The target is a putative lumazine-binding protein from Pseudomonadota.

Target sequence: MKLAAVFFATICMTSGVFAQDAEMAAATVPLQNYIRAHETGNADFVRKAFASDARVSGYMGGKLISWSVEQYAGRFNGKAANDEAQRKRSFEIVDLTQDAAVGKVVLDYPSIKFVDYMTLLKIDGEWKIVNKSFNAQVKPAPQK

Starting minibinder: EEVIEIEFNDSFRLRLAVGTEATLNLGGRTFDFSFSKLPDGRLRLRASIYASADPARRSLRIRRLD

The predicted pose of the binder on its target:
Amino acid sequence: MKLAAVFFATICMTSGVFAQDAEMAAATVPLQNYIRAHETGNADFVRKAFASDARVSGYMGGKLISWSVEQYAGRFNGKAANDEAQRKRSFEIVDLTQDAAVGKVVLDYPSIKFVDYMTLLKIDGEWKIVNKSFNAQVKPAPQK
Amino acid sequence: EEVIEIEFNDSFRLRLAVGTEATLNLGGRTFDFSFSKLPDGRLRLRASIYASADPARRSLRIRRLD
Repeated sequence: MKLAAVFFATICMTSGVFAQDAEMAAATVPLQNYIRAHETGNADFVRKAFASDARVSGYMGGKLISWSVEQYAGRFNGKAANDEAQRKRSFEIVDLTQDAAVGKVVLDYPSIKFVDYMTLLKIDGEWKIVNKSFNAQVKPAPQK
Repeated sequence: EEVIEIEFNDSFRLRLAVGTEATLNLGGRTFDFSFSKLPDGRLRLRASIYASADPARRSLRIRRLD
């Protein structure tokens, strides 16, 4: 069944599984950088993760905000949060087609949960977040 | 058999076969990975990252998803 390598060739002709696996792994890199920005407070990882003309948008306190990457980067203060040890983060590539993808990041913190919906493109050989739309869910006061 | 290789922040490389999950403890963090195929044929890769209960632990466990 080495011509089940025909599966490999068929997959390559139809955006093959190995090619999609490699692109899926590569598409996690901007999500990793995004998470590292939050872990460290280092805005340079935001600039690494996002395309320079990307937007960040969502509702905060009932108000729709929309920020450029530089406005968003400016919200990072260079320090890990005091409760970093209690913060949990996850990511997923929801779907990927050749050079375009959808990602989801969850930032599950003691006082607030963010769900980030990312669109990504492969730009000049590098995956970048080109849009973030988020939901913020303020949690009840911490229970110990 | 579908396999994904993740390079994570220049810290480690991990290979996962489809239908598996892995728990990695390294550098004071725990990483939970899963790599699966959805009923519609799409591949799914998920990762969770949080502080380790034992920051000194260095371990890798791989298991089949059911």

All structures here are computed, and every gain, loss or tie in binding is a prediction rather than a measurement.

## Round 1: Position 2

Computed against the starting design, p.Glu2Asn comes out flat for binding. In a loop at the binder's N-terminus, Glu2 rests against the target's Val17, whereas asparagine hydrogen-bonds to the target's Asp21. Trading one contact for another appears to be an even exchange, and the starting design remains the running best.

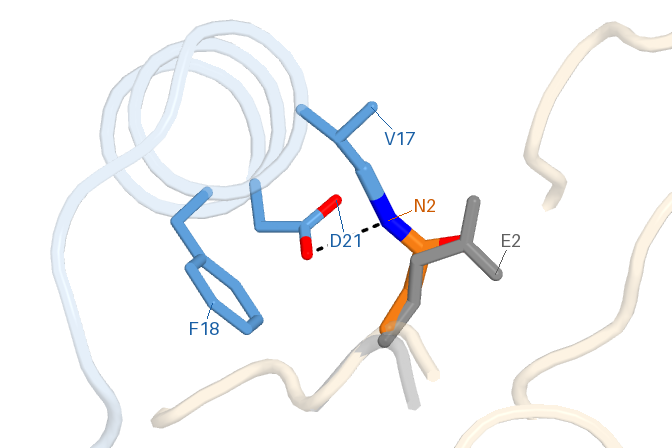
The p.Glu2Asn site near target Val17, Phe18 and Asp21, with the old binder laid onto the new pose, the old side chain in gray, the new in orange and target residues in blue. Only one of the repeated predictions is pictured each time, with dashes for its possible hydrogen bonds; the discussion ignores those that don't recur across predictions.

## Round 2: Position 47

Placed in the running best, p.Ala47Leu shifts predicted binding unfavorably. Position 47 lies on the binder's fifth strand, which pairs with a target strand. Leucine keeps alanine's backbone hydrogen bonding and contact with the target's Phe91, but the binder's Ile49 loses touch with that ring. Leucine may be too bulky here, and Ala47 stays.

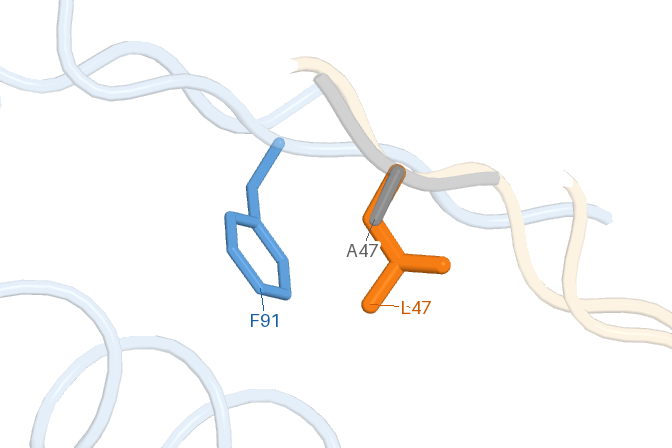
The p.Ala47Leu replacement beside target Phe91.

## Round 3: Positions 29, 47 and 49

With p.Arg29Met + p.Ala47Tyr + p.Ile49Trp, the modelled complex seems far more loosely bound. No reliable docking arrangement emerges, so the new contacts are unknown. Methionine cannot make the salt bridge from Arg29, on the binder's fourth strand, to the target's Glu39. The two large rings might also crowd the target's Phe91 and Ile35, where smaller side chains fit before. The effects cannot be separated, and the set is dropped.

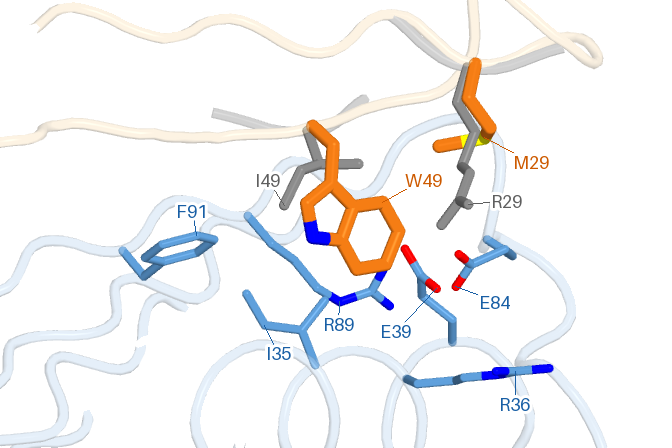
The p.Ile49Trp and p.Arg29Met replacements laid onto the earlier pose, with target Ile35, Arg36, Glu39 and Phe91.

## Round 4: Position 46

Should p.Arg46Tyr be adopted, the target is expected to be held more weakly. Arg46, on the binder's fifth strand, forms a salt bridge with the target's Glu92. Tyrosine lies against both Glu92 and the target's Ser90 but has no positive charge. The extra contact apparently does not make up for the ion pair, so arginine stays.

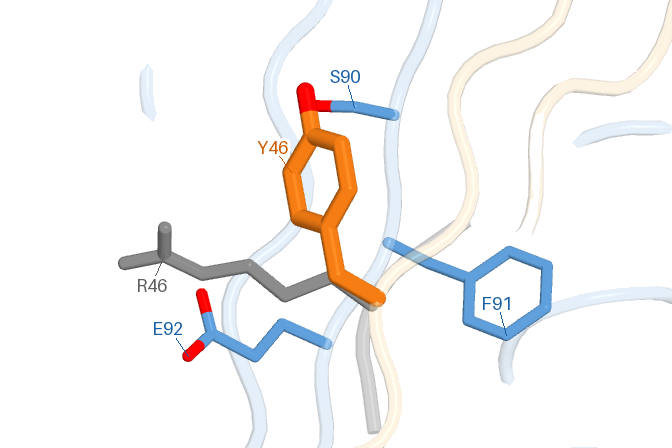
The p.Arg46Tyr replacement with target Ser90, Phe91 and Glu92.

## Round 5: Position 2

Computed against the running best, p.Glu2Arg is positive for binding. Arginine leans on the target's Val17 just as glutamate did, so direct contacts do not explain the gain. A positive charge near the target's acidic Asp21 may help, which would fit neutral asparagine bringing no benefit. Arg2 joins the running best.

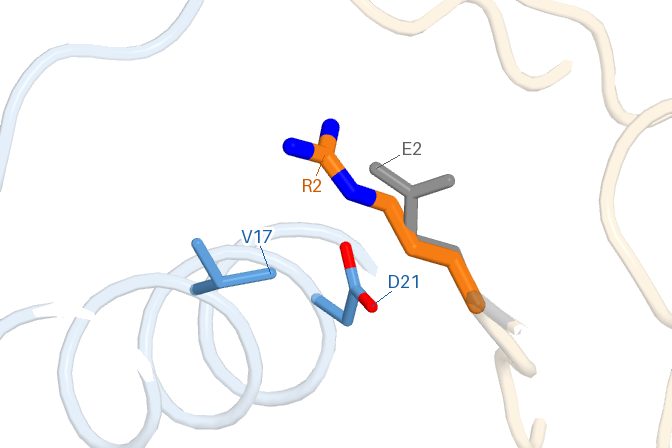
The p.Glu2Arg replacement near target Val17 and Asp21.

## Round 6: Position 48

Introducing p.Ser48Leu shifts predicted binding unfavorably. On the binder's fifth strand, serine only grazes the target's Arg89 and Ser90, and leucine adds just a faint contact with its Lys88. Elsewhere, the binder's Phe8 leaves the target's Phe91, and backbone hydrogen bonds disappear from binder Asn9 to target Gln32 and from binder Leu45 to target Ile93. The larger side chain may disturb how the strands meet. Ser48 is kept.

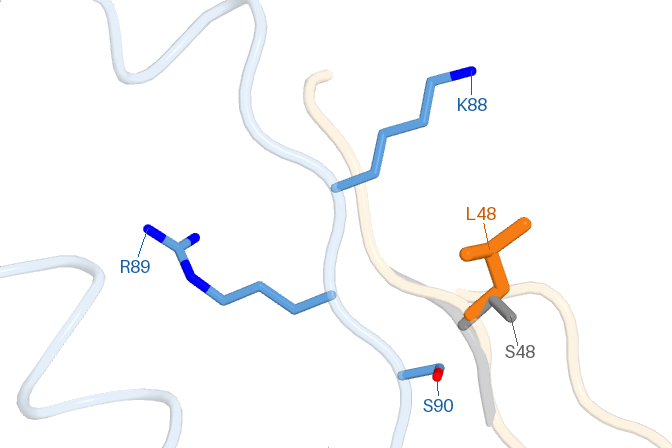
The p.Ser48Leu replacement opposite target Lys88, Arg89 and Ser90.

## Round 7: Position 47

With p.Ala47Val, the modelled complex seems about as tightly bound. Valine preserves the backbone pairing and contact with the target's Phe91. The binder's Ile49 again loses that ring, so this loss alone cannot explain leucine's result. Valine is shorter than leucine and well suited to strands, which may make it tolerable. Ala47 remains.

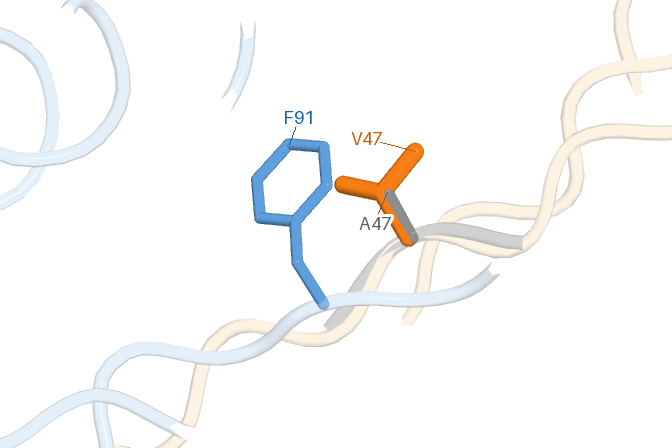
The p.Ala47Val replacement beside target Phe91.

## Round 8: Position 29

Should p.Arg29Glu be adopted, the predicted hold on the target becomes much weaker. The variant cannot be placed on the target with confidence. Reversing the charge removes the binder's salt bridge to the target's Glu39 and would set two acids against each other, a likely reason for so large a loss from one replacement. Arg29 stays.

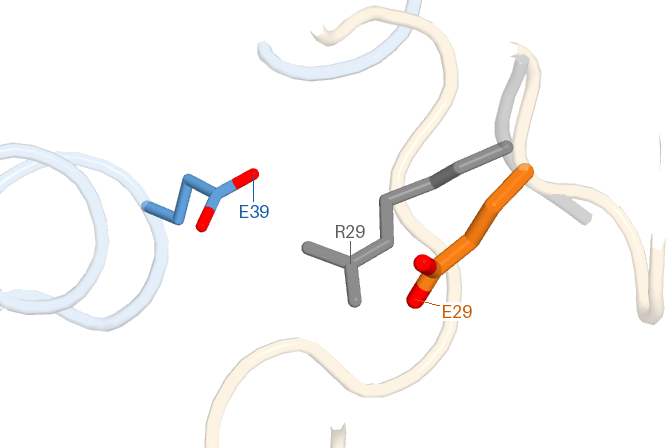
The p.Arg29Glu replacement and target Glu39.

## Round 9: Positions 7, 42 and 45

Computed against the running best, p.Glu7Asp + p.Arg42Glu + p.Leu45Lys is strongly negative for binding. No dependable pose is found. Previously, Glu7 on the binder's first strand bonded through its backbone to the target's Gln32. On the fifth strand, Arg42 bonded to the backbone of target Val94 and touched target Asp95, while Leu45 covered target Met24 and paired with target Ile93.

An acid beside Asp95 and a charge in a greasy site are both plausible problems, but neither is tested alone. All three replacements are discarded.

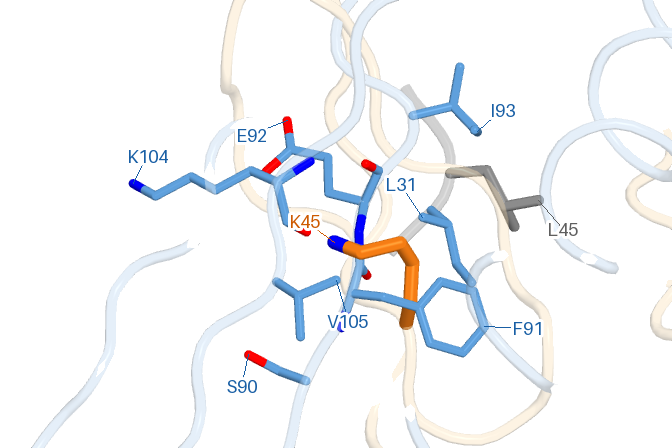
The p.Leu45Lys replacement laid onto the earlier pose, near target Leu31, Phe91, Glu92 and Ile93.

## Round 10: Position 4

Placed in the running best, p.Ile4Tyr shifts predicted binding sharply for the worse. Ile4, on the binder's first strand, nestles against Met24 and Ala25 of a target helix. Tyrosine instead hydrogen-bonds to the target's Asp21, the binder shifts, and its Arg2 moves from target Val17 to Phe18. The ring probably does not fit the original space, and a new hydrogen bond is little compensation. Ile4 is retained.

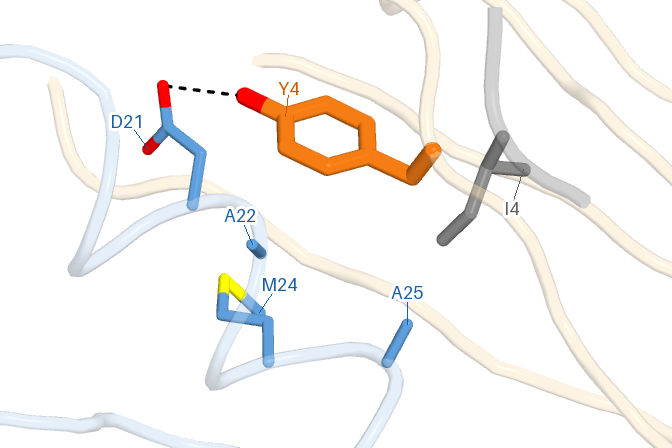
The p.Ile4Tyr replacement with target Asp21, Ala22, Met24 and Ala25.

## Round 11: Positions 8, 50 and 51

With p.Phe8Ala + p.Tyr50His + p.Ala51Lys, the modelled complex seems more loosely bound. Phe8, on the binder's first strand, sits against the target's Gln32 and Phe91, while alanine scarcely reaches Gln32. On the fifth strand, His50 gives up tyrosine's contact with target Lys88, and Lys51 keeps alanine's with target Ala85.

The binder's Asn9 also loses its bond to Gln32, and its Arg29 comes close to the target's like-charged Arg36. Lost aromatic packing may contribute, though no single replacement can be blamed. None is kept.

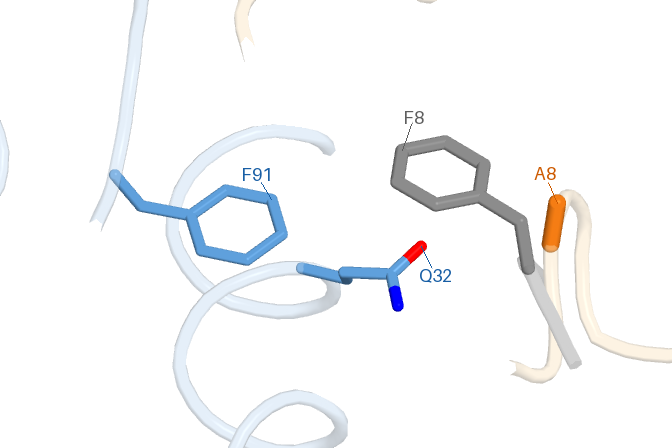
The p.Phe8Ala replacement with target Gln32 and Phe91.

## Round 12: Position 44

Should p.Arg44Ala be adopted, the target is predicted to be held more weakly. Like Arg46 along the same binder strand, Arg44 forms a salt bridge with the target's Glu92. Alanine loses it and merely brushes the target's Met24. Both arginines seem to contribute despite sharing a partner, and Arg44 stays.

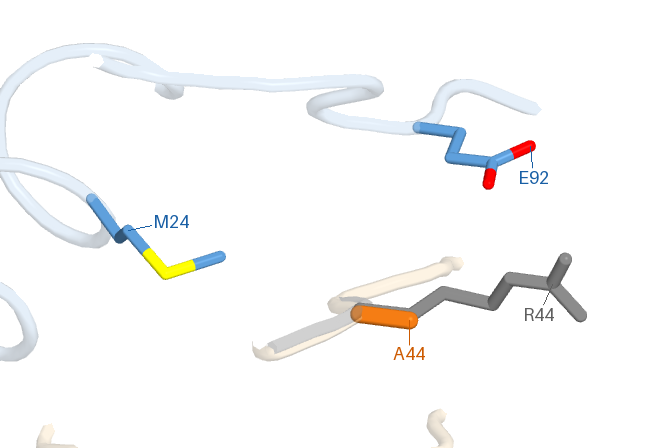
The p.Arg44Ala replacement with target Met24 and Glu92.

## Round 13: Position 9

Computed against the running best, p.Asn9Gln is positive for binding. In the loop after the binder's first strand, Asn9 bonds to the target's Gln32 through its backbone. Glutamine keeps that link and adds a backbone bond to the target's Arg36, against which it also rests. Its side chain hydrogen-bonds to the target's Glu39 and to the Gln32 backbone.

One extra methylene seems to bring this polar stretch of helix within reach. Although the binder's Arg2 lets go of target Val17, Gln9 is carried forward.

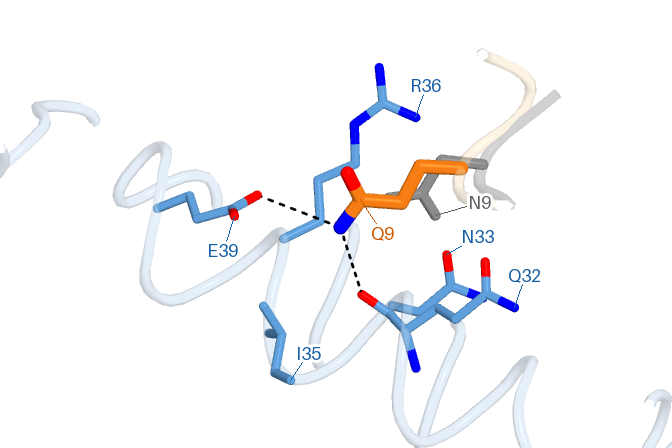
The p.Asn9Gln replacement with target Gln32, Arg36 and Glu39.

## Round 14: Position 4

Placed in the running best, p.Ile4Val leaves predicted binding about where it was. Valine keeps the target's Ala25 but loses its Met24. Meanwhile, binder Asp10 gains a salt bridge to target Arg36, and binder Leu45 meets target Thr28. These changes may cancel out, and the site appears to accept a smaller side chain more readily than a ring. The running best keeps Ile4.

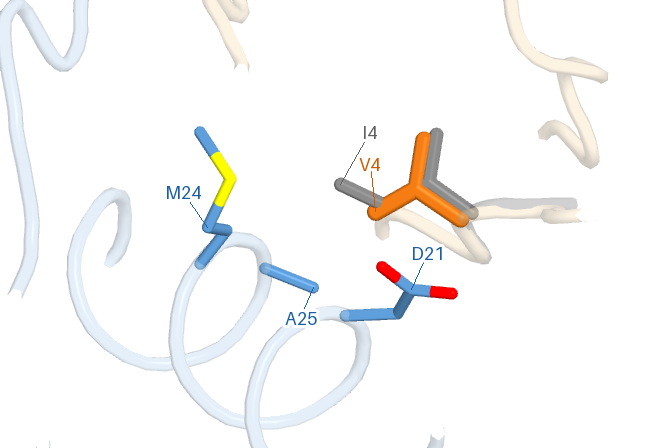
The p.Ile4Val replacement near target Asp21, Met24 and Ala25.

## Round 15: Positions 4, 8 and 35

With p.Ile4Val + p.Phe8Tyr + p.Phe35Tyr, the modelled complex seems more tightly bound. Val4 now touches the target's Asp21 instead of Met24 and Ala25, and Tyr8 preserves the ring contacts with target Gln32 and Phe91. On the binder's fourth strand, Phe35 only skimmed Asp21 and Met24, but tyrosine's hydroxyl allows a hydrogen bond to Asp21.

The binder's Asp10 and Leu45 gain the same contacts as in round 14, its Leu43 reaches target Gln20, and its Ala51 leaves target Ala85. Valine alone was neutral, which points toward the tyrosines or the combination without singling out either ring. All three enter the running best.

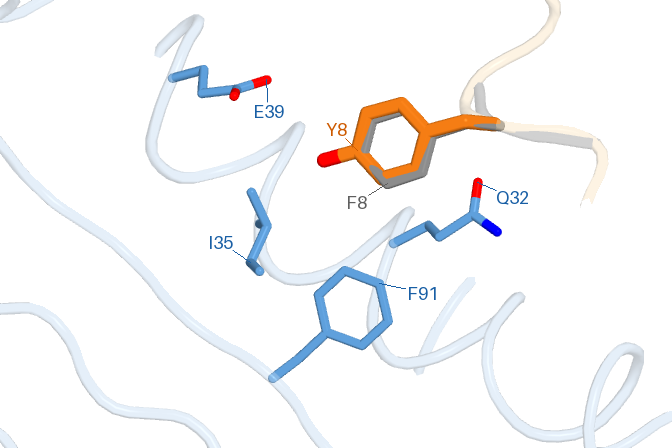
The p.Phe8Tyr replacement with target Gln32, Ile35, Glu39 and Phe91.

## Round 16: Positions 8, 29 and 49

Should p.Tyr8Ala + p.Arg29Leu + p.Ile49Val be adopted, the target is expected to be held far more weakly. Ala8 loses the target's Phe91 and hardly meets its Gln32, while Leu29 cannot form the salt bridge to its Glu39. Val49 keeps isoleucine's backbone pairing with target Arg89 and contact with Phe91.

The binder's Gln9 also loses its bonds to Gln32 and its packing against target Arg36. Positions 8 and 29 are the likelier causes, though neither is isolated here, and the set is not kept.

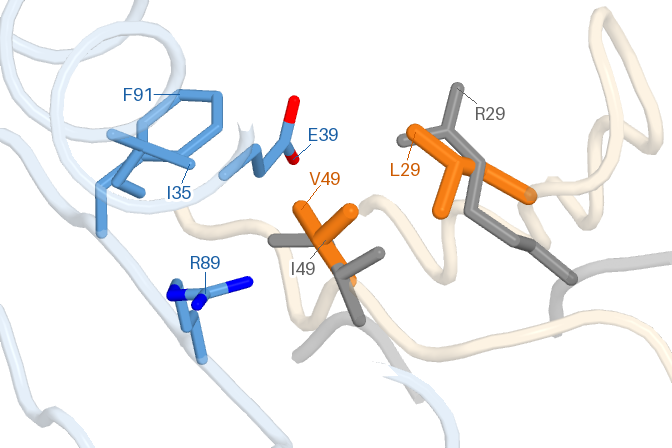
The p.Ile49Val and p.Arg29Leu replacements with target Ile35, Glu39, Arg89 and Phe91.

## What the target wants

The best design overall comes from round 15 and carries p.Glu2Arg + p.Ile4Val + p.Phe8Tyr + p.Asn9Gln + p.Phe35Tyr. It is predicted to bind far better than the start, with a confidently modelled interface.

Final sequence: ERVVEIEYQDSFRLRLAVGTEATLNLGGRTFDFSYSKLPDGRLRLRASIYASADPARRSLRIRRLD

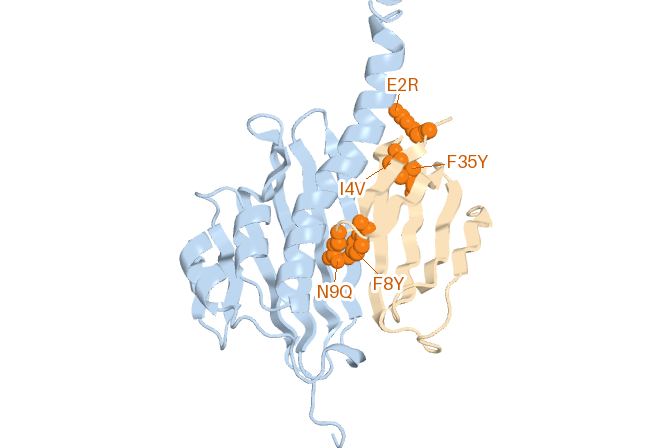
The final complex, with the target in pale blue, the binder in pale orange and side chains that differ from the start as orange spheres.

The predictions favor a binder strand that pairs, through positions 45, 47 and 49, with the target's Ile93, Phe91 and Arg89. Nonpolar side chains suit this region: leucines at binder positions 43 and 45 against target Met24, and alanine or valine at 47 beside Phe91. Binder Ile49 and an aromatic ring at position 8 also cover Phe91.

Around that core, they favor partners for the target's acids. Binder Arg29 meets Glu39, Arg44 and Arg46 share Glu92, and Arg2, which forms a salt bridge in the final model, joins Tyr35 at Asp21. Glutamine at binder position 9 ties together the target's Gln32, Arg36 and Glu39.

They argue against giving up the binder's arginines at 29, 44 and 46, especially for an acid at 29. Added bulk is also best avoided where compact side chains already fit, as with tyrosine at binder position 4 or leucine at 47 or 48.